# Editing a nanobody against a Basidiomycota Trm112p-domain protein

Target, a Trm112p-domain-containing protein from Basidiomycota (possibly one domain of it): MVRLITHNILACHVKGCTSNNFPLQLQGVQIELREAEFNPEFLKTFLPKIEWKALVDTAKEARDTSLPLEQPEMLDDEFLKNLHHVLLEIHIEEGTMICPNCKHNYPISNGIPNMLLAEHEVG

Starting binder, a 114-residue nanobody (VHH): QVQLVETGGGLVQPGGSLRLSCTASGFTSGIEFETWYRQAPGKQRELVAVIFSIGGLTNYTDSVRGRFTISRDNTKNMVYLQMNSLKPEDTAVYYCNVDMLKSWGQGTQVTVSS

Co-folded model of the target and the binder:
């Protein structure tokens, strides 16, 4: 079940697609919000691995504007709860992710992305 | 009900190795990512490692990077933590979790002592 945390780590993996292959562009997506347990230790540890601009932009597509445009210096409780909601509570149930470089489509159905490639597309 | 069972802990000398296993059952949907945490006496539970089902990407806390490896067996729905070059500081109860579940297993004790 794809959440924005997974979208933030996925790049295109078509053979030879090694630049401008992230973030995957969302098209025709249907969003579902589901509660997850708040875990500030997870968030603090994972925060340095987040592609921040991509997360904020993707959150806006899911109609969430709670995150600041720039990553803040202070990690107060309000920020961590907003980060938790965006990363872990926004699910993509239907739609397509599209590579901005090679335009390969990764469809999502029932929250499951099809990341399989044809034989000639594998490296 | 979702159940988490950790196994593989034990007493080992510094420099030794252990492999922890995590079995998760009772799920009605697929798992997006799995985690290992540890809790030493008198300390808060801390994240050790994470592995994502899609893409196979992993991440580790700095103190274990290069020594621990998280992996999964998709056919058995099992997650492992291979712990090498163990240090006394690694002594803790180790817990697995999936998709940030609210409930926890019993954990498995790892003790590194000479």
């Amino acid at each position: 079940m794809v959440r924005l945390i997974t979208h933030n780590i996925l790049a295109c993996h078509v053979k030879g697609c090694t630049s401008n292959n992230f973030p995957l562009q969302l098209q025709g997506v249907q969003i579902e919000l589901r509660e997850a347990e708040f875990n500030p230790e997870f968030l603090k540890t994972f925060l340095p691995k987040i592609e921040w601009k991509a997360l904020v932009d993707t959150a806006k597509e899911a109609r969430d504007t709670s995150l600041p445009l720039e990553q803040p210096e202070m990690l107060d409780d309000e920020f961590l709860k907003n980060l938790h909601h965006v990363l872990l509570e926004i699910h993509i149930e239907e739609g397509t992710m599209i590579c901005p470089n090679c335009k390969h489509n990764y469809p999502i159905s029932n929250g499951i992305p099809n990341m399989l490639l044809a034989e000639h597309e594998v490296g | 009900q979702v159940q988490l069972v950790e196994t593989g802990g034990g007493l080992v000398q510094p420099g030794g190795s252990l492999r922890l296993s995590c079995t998760a059952s009772g799920f009605t949907s697929g798992i997006e990512f799995e985690t290992w945490y540890r809790q030493a006496p008198g300390k808060q539970r801390e994240l050790v490692a994470v592995i994502f089902s899609i893409g196979g990407l992993t991440n580790y806390t700095d103190s274990v990077r290069g020594r621990f490896t998280i992996s999964r067996d998709n056919t058995k729905n099992m997650v492992y933590l291979q712990m090498n070059s163990l240090k006394p500081e690694d002594t803790a109860v180790y817990y697995c979790n999936v998709d940030m579940l609210k409930s926890w297993g019993q954990g498995t004790q790892v003790t590194v002592s000479s």

The target site combines hydrophobic helix residues, including Ile5, Ile9, Phe42, Phe46 and Leu88, with charged ones such as Arg3, Glu37 and Lys49. Numbering is sequential along each chain and follows no antibody scheme. All structures and outcomes here are computed, and no binding was measured. Edits are made to the binder, each variant starting from the running best.

## 1. Position 32

Modeling suggests that, with leucine in place of Glu32 in CDR1, the binder loses much of its affinity. Glu32 forms a salt bridge with target Arg3, hydrogen-bonds to the Arg3 backbone and to Thr6, and packs against Val2. Leucine's side chain can make none of these polar bonds, which may be why the variant cannot be placed reliably.

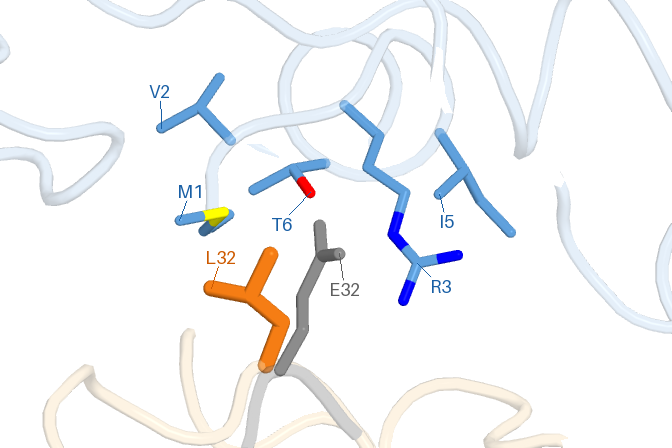
Leucine (orange) in place of Glu32 (gray), with target residues (blue) including Val2, Arg3 and Thr6. Here and below, any dashes link polar atoms that lie close in one sampled model; some don't hold up in repeat predictions, and the text doesn't count them.

## 2. Positions 32, 52 and 100

Once the sequence has tryptophan in place of Glu32, tyrosine in place of Phe52 and isoleucine in place of Met100, predicted affinity is far lower. Phe52 (CDR2) ordinarily rests on target Ile5, Ile9 and Phe46, and Met100 (CDR3) on Asn39, Phe42 and Leu88. No dependable pose emerges. Losing the glutamate could suffice, but the three effects cannot be separated.

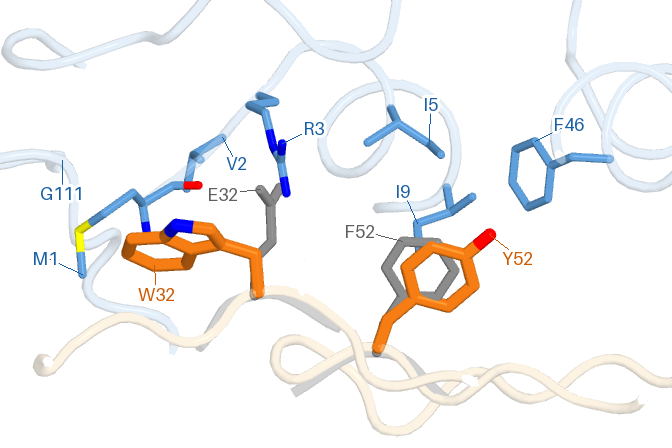
Tryptophan 32 and tyrosine 52 overlaid on the earlier pose, near target Arg3, Ile5, Ile9 and Phe46.

## 3. Positions 32 and 33

With tyrosine in place of Glu32 and valine in place of Phe33, the binder is expected to hold the target far more loosely than the running best does. The variant gives up the acidic partner of target Arg3 and the CDR1 ring that packs against Arg3 and Leu88. Its position on the target is uncertain, and either loss could contribute.

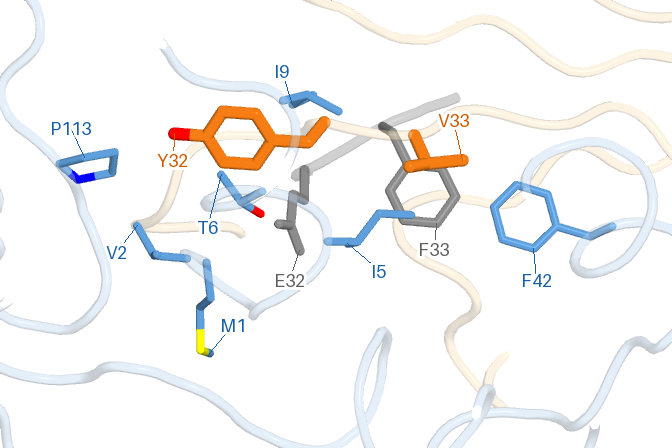
Tyrosine 32 and valine 33, with target Ile5, Thr6, Ile9 and Phe42.

## 4. Position 33

Modeling indicates that tyrosine in place of Phe33 costs a great deal of affinity. The only addition is a hydroxyl, yet the complex no longer has a trustworthy pose. The space by target Arg3 and Leu88 may offer that group too little room or no hydrogen-bond partner.

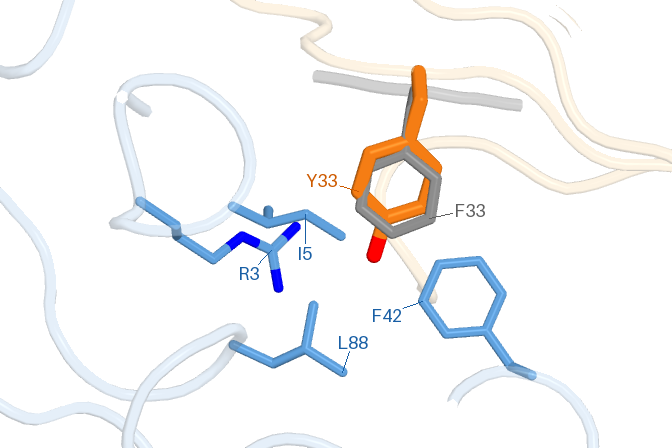
Tyrosine in place of Phe33, with target Arg3, Ile5, Phe42 and Leu88.

## 5. Position 32

Once serine is in place of Glu32, computed affinity is lower, and the pose is again uncertain. Serine can hydrogen-bond, but it is short and uncharged. Polarity alone seems insufficient to replace glutamate's bonds to target Arg3 and Thr6.

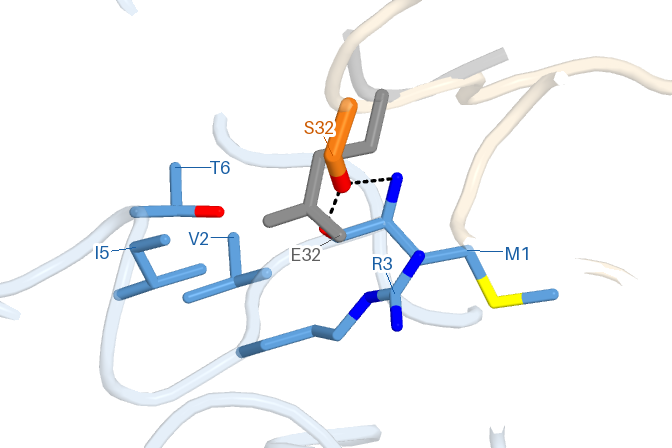
Serine in place of Glu32, with target Val2, Arg3 and Thr6.

## 6. Position 59

With histidine in place of Asn59 in CDR2, the binder is predicted to hold the target more tightly than the running best does. Asparagine packs only against target Lys49, whereas histidine also reaches Phe46, so the larger side chain plausibly covers more hydrophobic surface. Elsewhere, binder Ile54 gains contact with target Met115, and binder Tyr37 loses its hydrogen bond to Asn39. This variant becomes the running best.

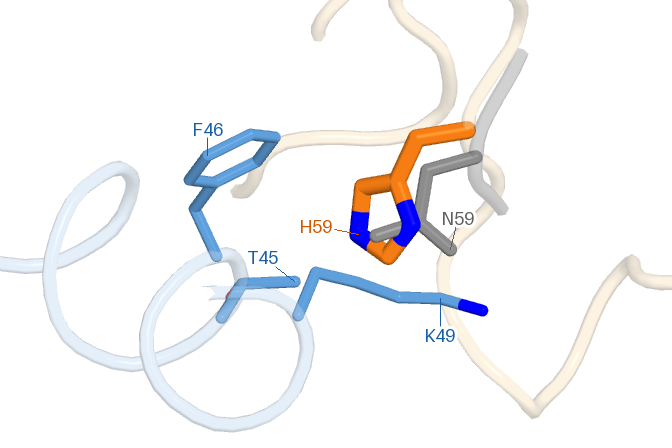
Histidine in place of Asn59, with target Thr45, Phe46 and Lys49.

## 7. Position 59

Modeling suggests that, with arginine in place of His59, the binder keeps about the same affinity. Arginine packs against target Phe46 and Lys49 just as histidine does, so in this pose its length and charge appear to add little. Histidine stays.

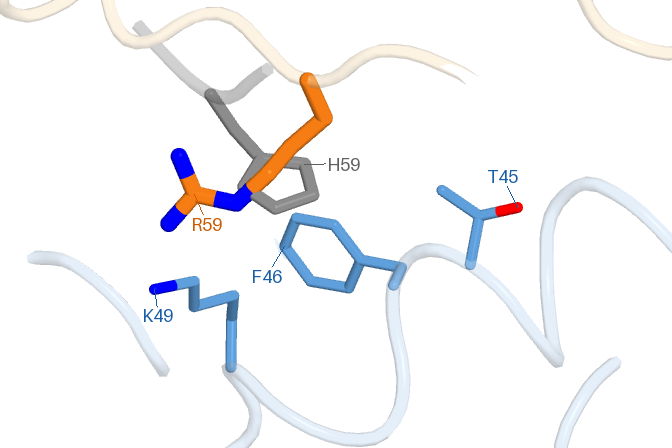
Arginine in place of His59, with target Thr45, Phe46 and Lys49.

## 8. Positions 52, 57 and 59

Once CDR2 has leucine in place of Phe52, glycine in place of Leu57 and arginine in place of His59, predicted affinity is higher. The pose shifts. Leu52 lies against target Thr6, Ile9 and Leu10, while Gly57 only grazes Ile9, on which Leu57 had packed. Arg59 now packs against Ile9 and hydrogen-bonds to the backbones of Asn8 and Lys49.

In the framework, Asp62 gains a salt bridge to target Lys49, and Leu47 moves from Phe42 to Phe46. Binder Phe33 leaves Leu88 and sits on Ile5 and Phe42. Arginine alone made little difference, so the smaller neighbors may permit a pose that suits it, although no single edit can be credited. All three are carried forward.

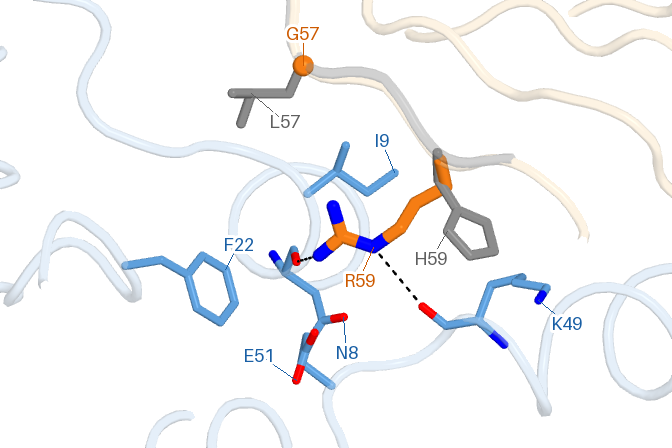
Arginine 59 and glycine 57, with the old binder overlaid on the new pose, near target Asn8, Ile9 and Lys49.

## 9. Positions 52, 54 and 102

With tyrosine in place of Leu52, valine in place of Ile54 and proline in place of Lys102, the modeled hold on the target is far looser than that of the running best. Proline cannot reproduce the salt bridge from Lys102 (CDR3) to target Glu37, or its hydrogen bond to the Phe38 backbone. Tyrosine may crowd Ile9 and Leu10, and valine shortens the side chain touching Met115. Without a reliable pose, the cause remains open.

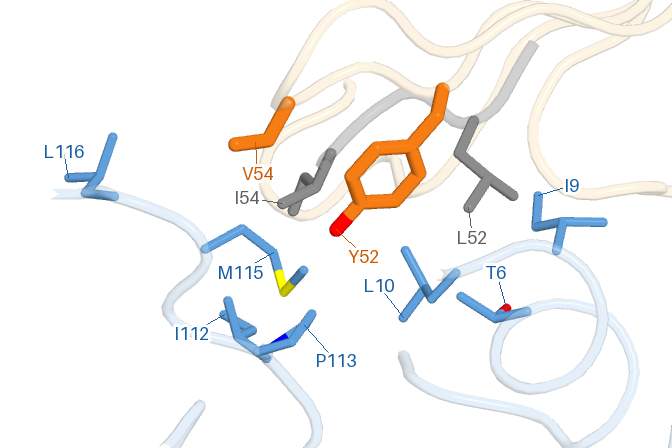
Tyrosine 52 and valine 54, with target Ile9, Leu10, Pro113 and Met115.

## 10. Positions 33, 52 and 59

Modeling suggests that, with glycine in place of Phe33, serine in place of Leu52 and tyrosine in place of Arg59, the binder loses much of its affinity. The edits remove hydrophobic side chains from target Ile5, Phe42, Ile9 and Leu10, along with the group that bonds to the Asn8 and Lys49 backbones. No convincing arrangement is found, and any of these losses may matter.

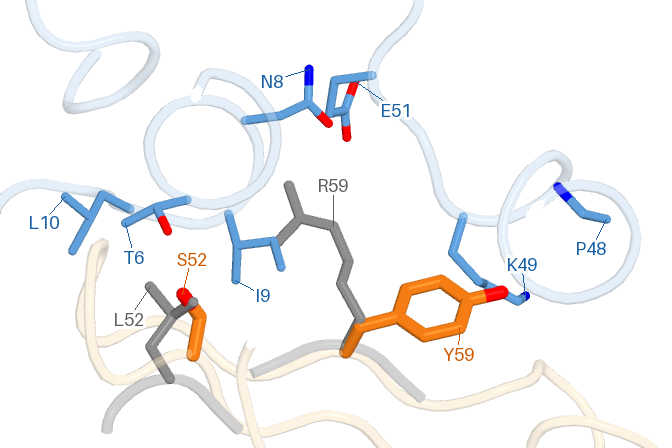
Tyrosine 59 and serine 52 overlaid on the earlier pose, near target Asn8, Ile9, Leu10 and Lys49.

## 11. Positions 54 and 100

Once alanine is in place of Ile54 and threonine in place of Met100, computed affinity is much higher. Ala54 contacts target Pro113, whereas Ile54 touched Met115. Thr100 keeps methionine's packing on Phe42 and Leu88 and its backbone hydrogen bond to Asn39. Binder Gly56 gains a backbone-to-backbone hydrogen bond with target Ala11, while binder Tyr37 and Leu47 lose contact with Thr45.

Smaller side chains may let CDR2 settle closer, though the contacts only partly explain so large a gain and neither edit is tested alone. Both enter the running best.

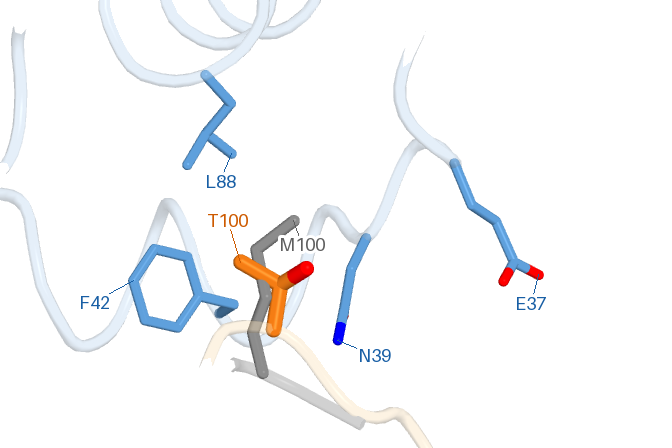
Threonine in place of Met100, with target Glu37, Asn39, Phe42 and Leu88.

## 12. Positions 32, 52 and 100

With aspartate in place of Glu32, glycine in place of Leu52 and serine in place of Thr100, the binder is predicted to grip far more loosely than the running best does. Asp32 keeps the salt bridge to target Arg3 but trades the hydrogen bonds to Thr6 and the Arg3 backbone for one to the Met1 backbone. Gly52 scarcely reaches Ile9, and Ser100 loses Leu88. Binder Arg59 also loses a hydrogen bond to Asn8. A salt bridge gained between binder Asp99 and Arg3 apparently cannot offset these combined losses.

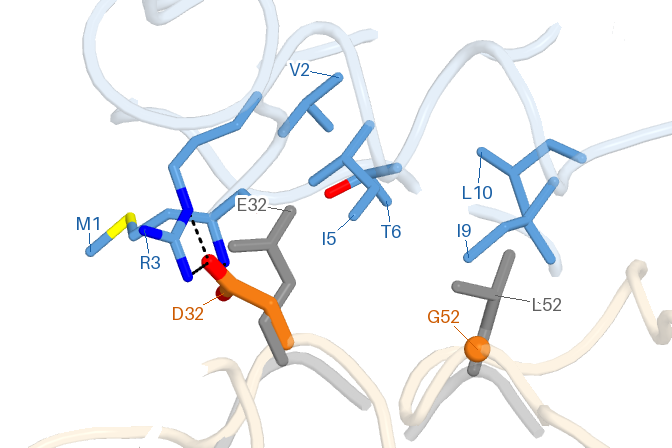
Aspartate 32 and glycine 52, with target Met1, Arg3, Thr6, Ile9 and Leu10.

## 13. Position 33

Modeling points to a large loss of affinity with aspartate in place of Phe33. The binder adopts a different pose, in which Asp33 forms a salt bridge with target Arg3 and hydrogen-bonds to the Met1 backbone. These bonds seem a poor exchange for phenylalanine's hydrophobic packing on Ile5 and Phe42.

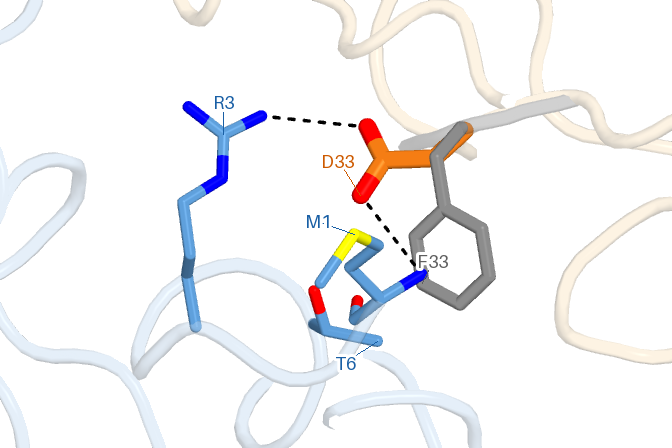
Aspartate in place of Phe33, with the old binder overlaid on the new pose, near target Met1, Arg3 and Thr6.

## 14. Positions 57 and 58

Once lysine is in place of Gly57 and serine in place of Thr58, expected affinity is lower. Lys57 adds packing against target Leu10 and Ala11, while residue 58 barely meets Ile9 in either form. However, binder Gly56 loses its backbone bond to Ala11, and Arg59 stops packing on Lys49. The long side chain may displace CDR2, though serine could also contribute.

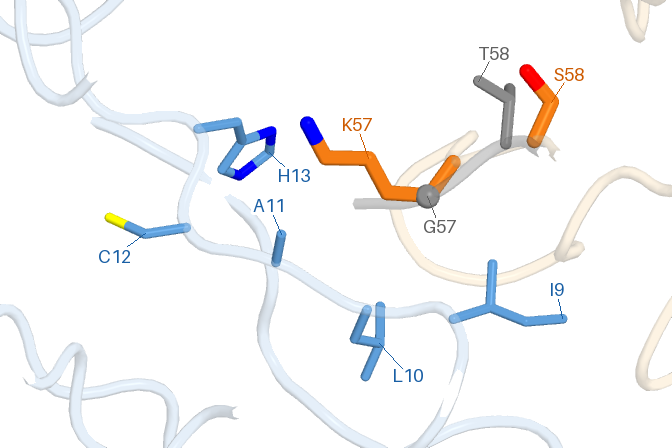
Lysine 57 and serine 58, with target Ile9, Leu10 and Ala11.

## 15. Positions 32 and 52

With tyrosine in place of Glu32 and aspartate in place of Leu52, the predicted hold is far weaker than that of the running best. The variant cannot be positioned with confidence. It removes the acid that pairs with target Arg3 and introduces one where leucine met hydrophobic Ile9 and Leu10, and both changes are plausibly costly.

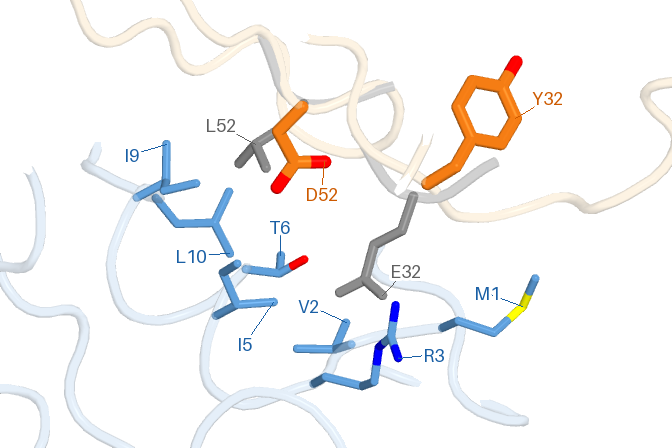
Tyrosine 32 and aspartate 52 overlaid on the earlier pose, near target Arg3, Thr6, Ile9 and Leu10.

## 16. Position 30

Modeling suggests that, with leucine in place of Gly30 in CDR1, affinity is roughly unchanged. Glycine makes no consistent target contact, whereas leucine packs against Met1. That chain-end residue may be too mobile to offer much, and the edit is not kept.

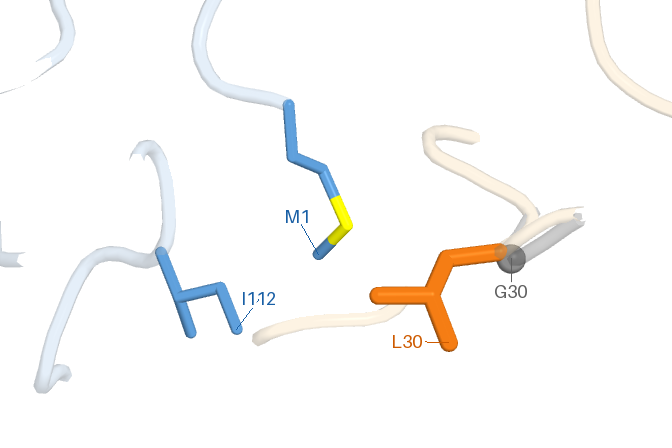
Leucine in place of Gly30, with target Met1 and Ile112.

## The best design

Variant 11 is the best overall, with a confidently modeled interface and far higher predicted affinity than the starting binder. It carries Leu52, Ala54, Gly57, Arg59 and Thr100.

Final sequence: QVQLVETGGGLVQPGGSLRLSCTASGFTSGIEFETWYRQAPGKQRELVAVILSAGGGTRYTDSVRGRFTISRDNTKNMVYLQMNSLKPEDTAVYYCNVDTLKSWGQGTQVTVSS

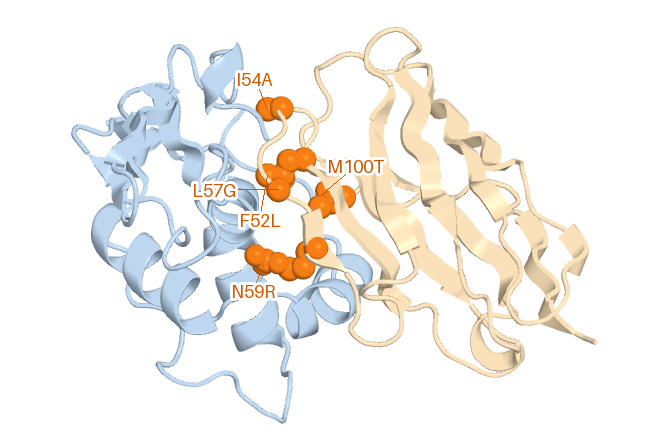
The final complex, with the target pale blue, the binder pale orange and the side chains that differ from the start as orange spheres.

## What this target wants

The predictions favor glutamate at binder position 32, bonding to target Arg3 and Thr6, and phenylalanine at 33, covering Ile5 and Phe42. In CDR2 they favor, as a set, leucine at 52 against Ile9 and Leu10, small residues at 54 and 57 around the Gly56 backbone bond to Ala11, and arginine at 59 reaching Asn8 and Lys49.

In CDR3, the favored design has threonine at 100 against Phe42 and Leu88, and lysine at 102 paired with Glu37. Its framework residues Arg45 and Asp62 form salt bridges with target Glu41 and Lys49, though neither is varied here.

The predictions argue most directly against uncharged replacements for Glu32 and against a hydroxyl or acid at 33. Polar residues or glycine at 52, lysine at 57 and proline at 102 also appear unfavorable, but only on the evidence of combined edits. An added contact offers little predicted benefit when it is peripheral or comes at the expense of the existing fit.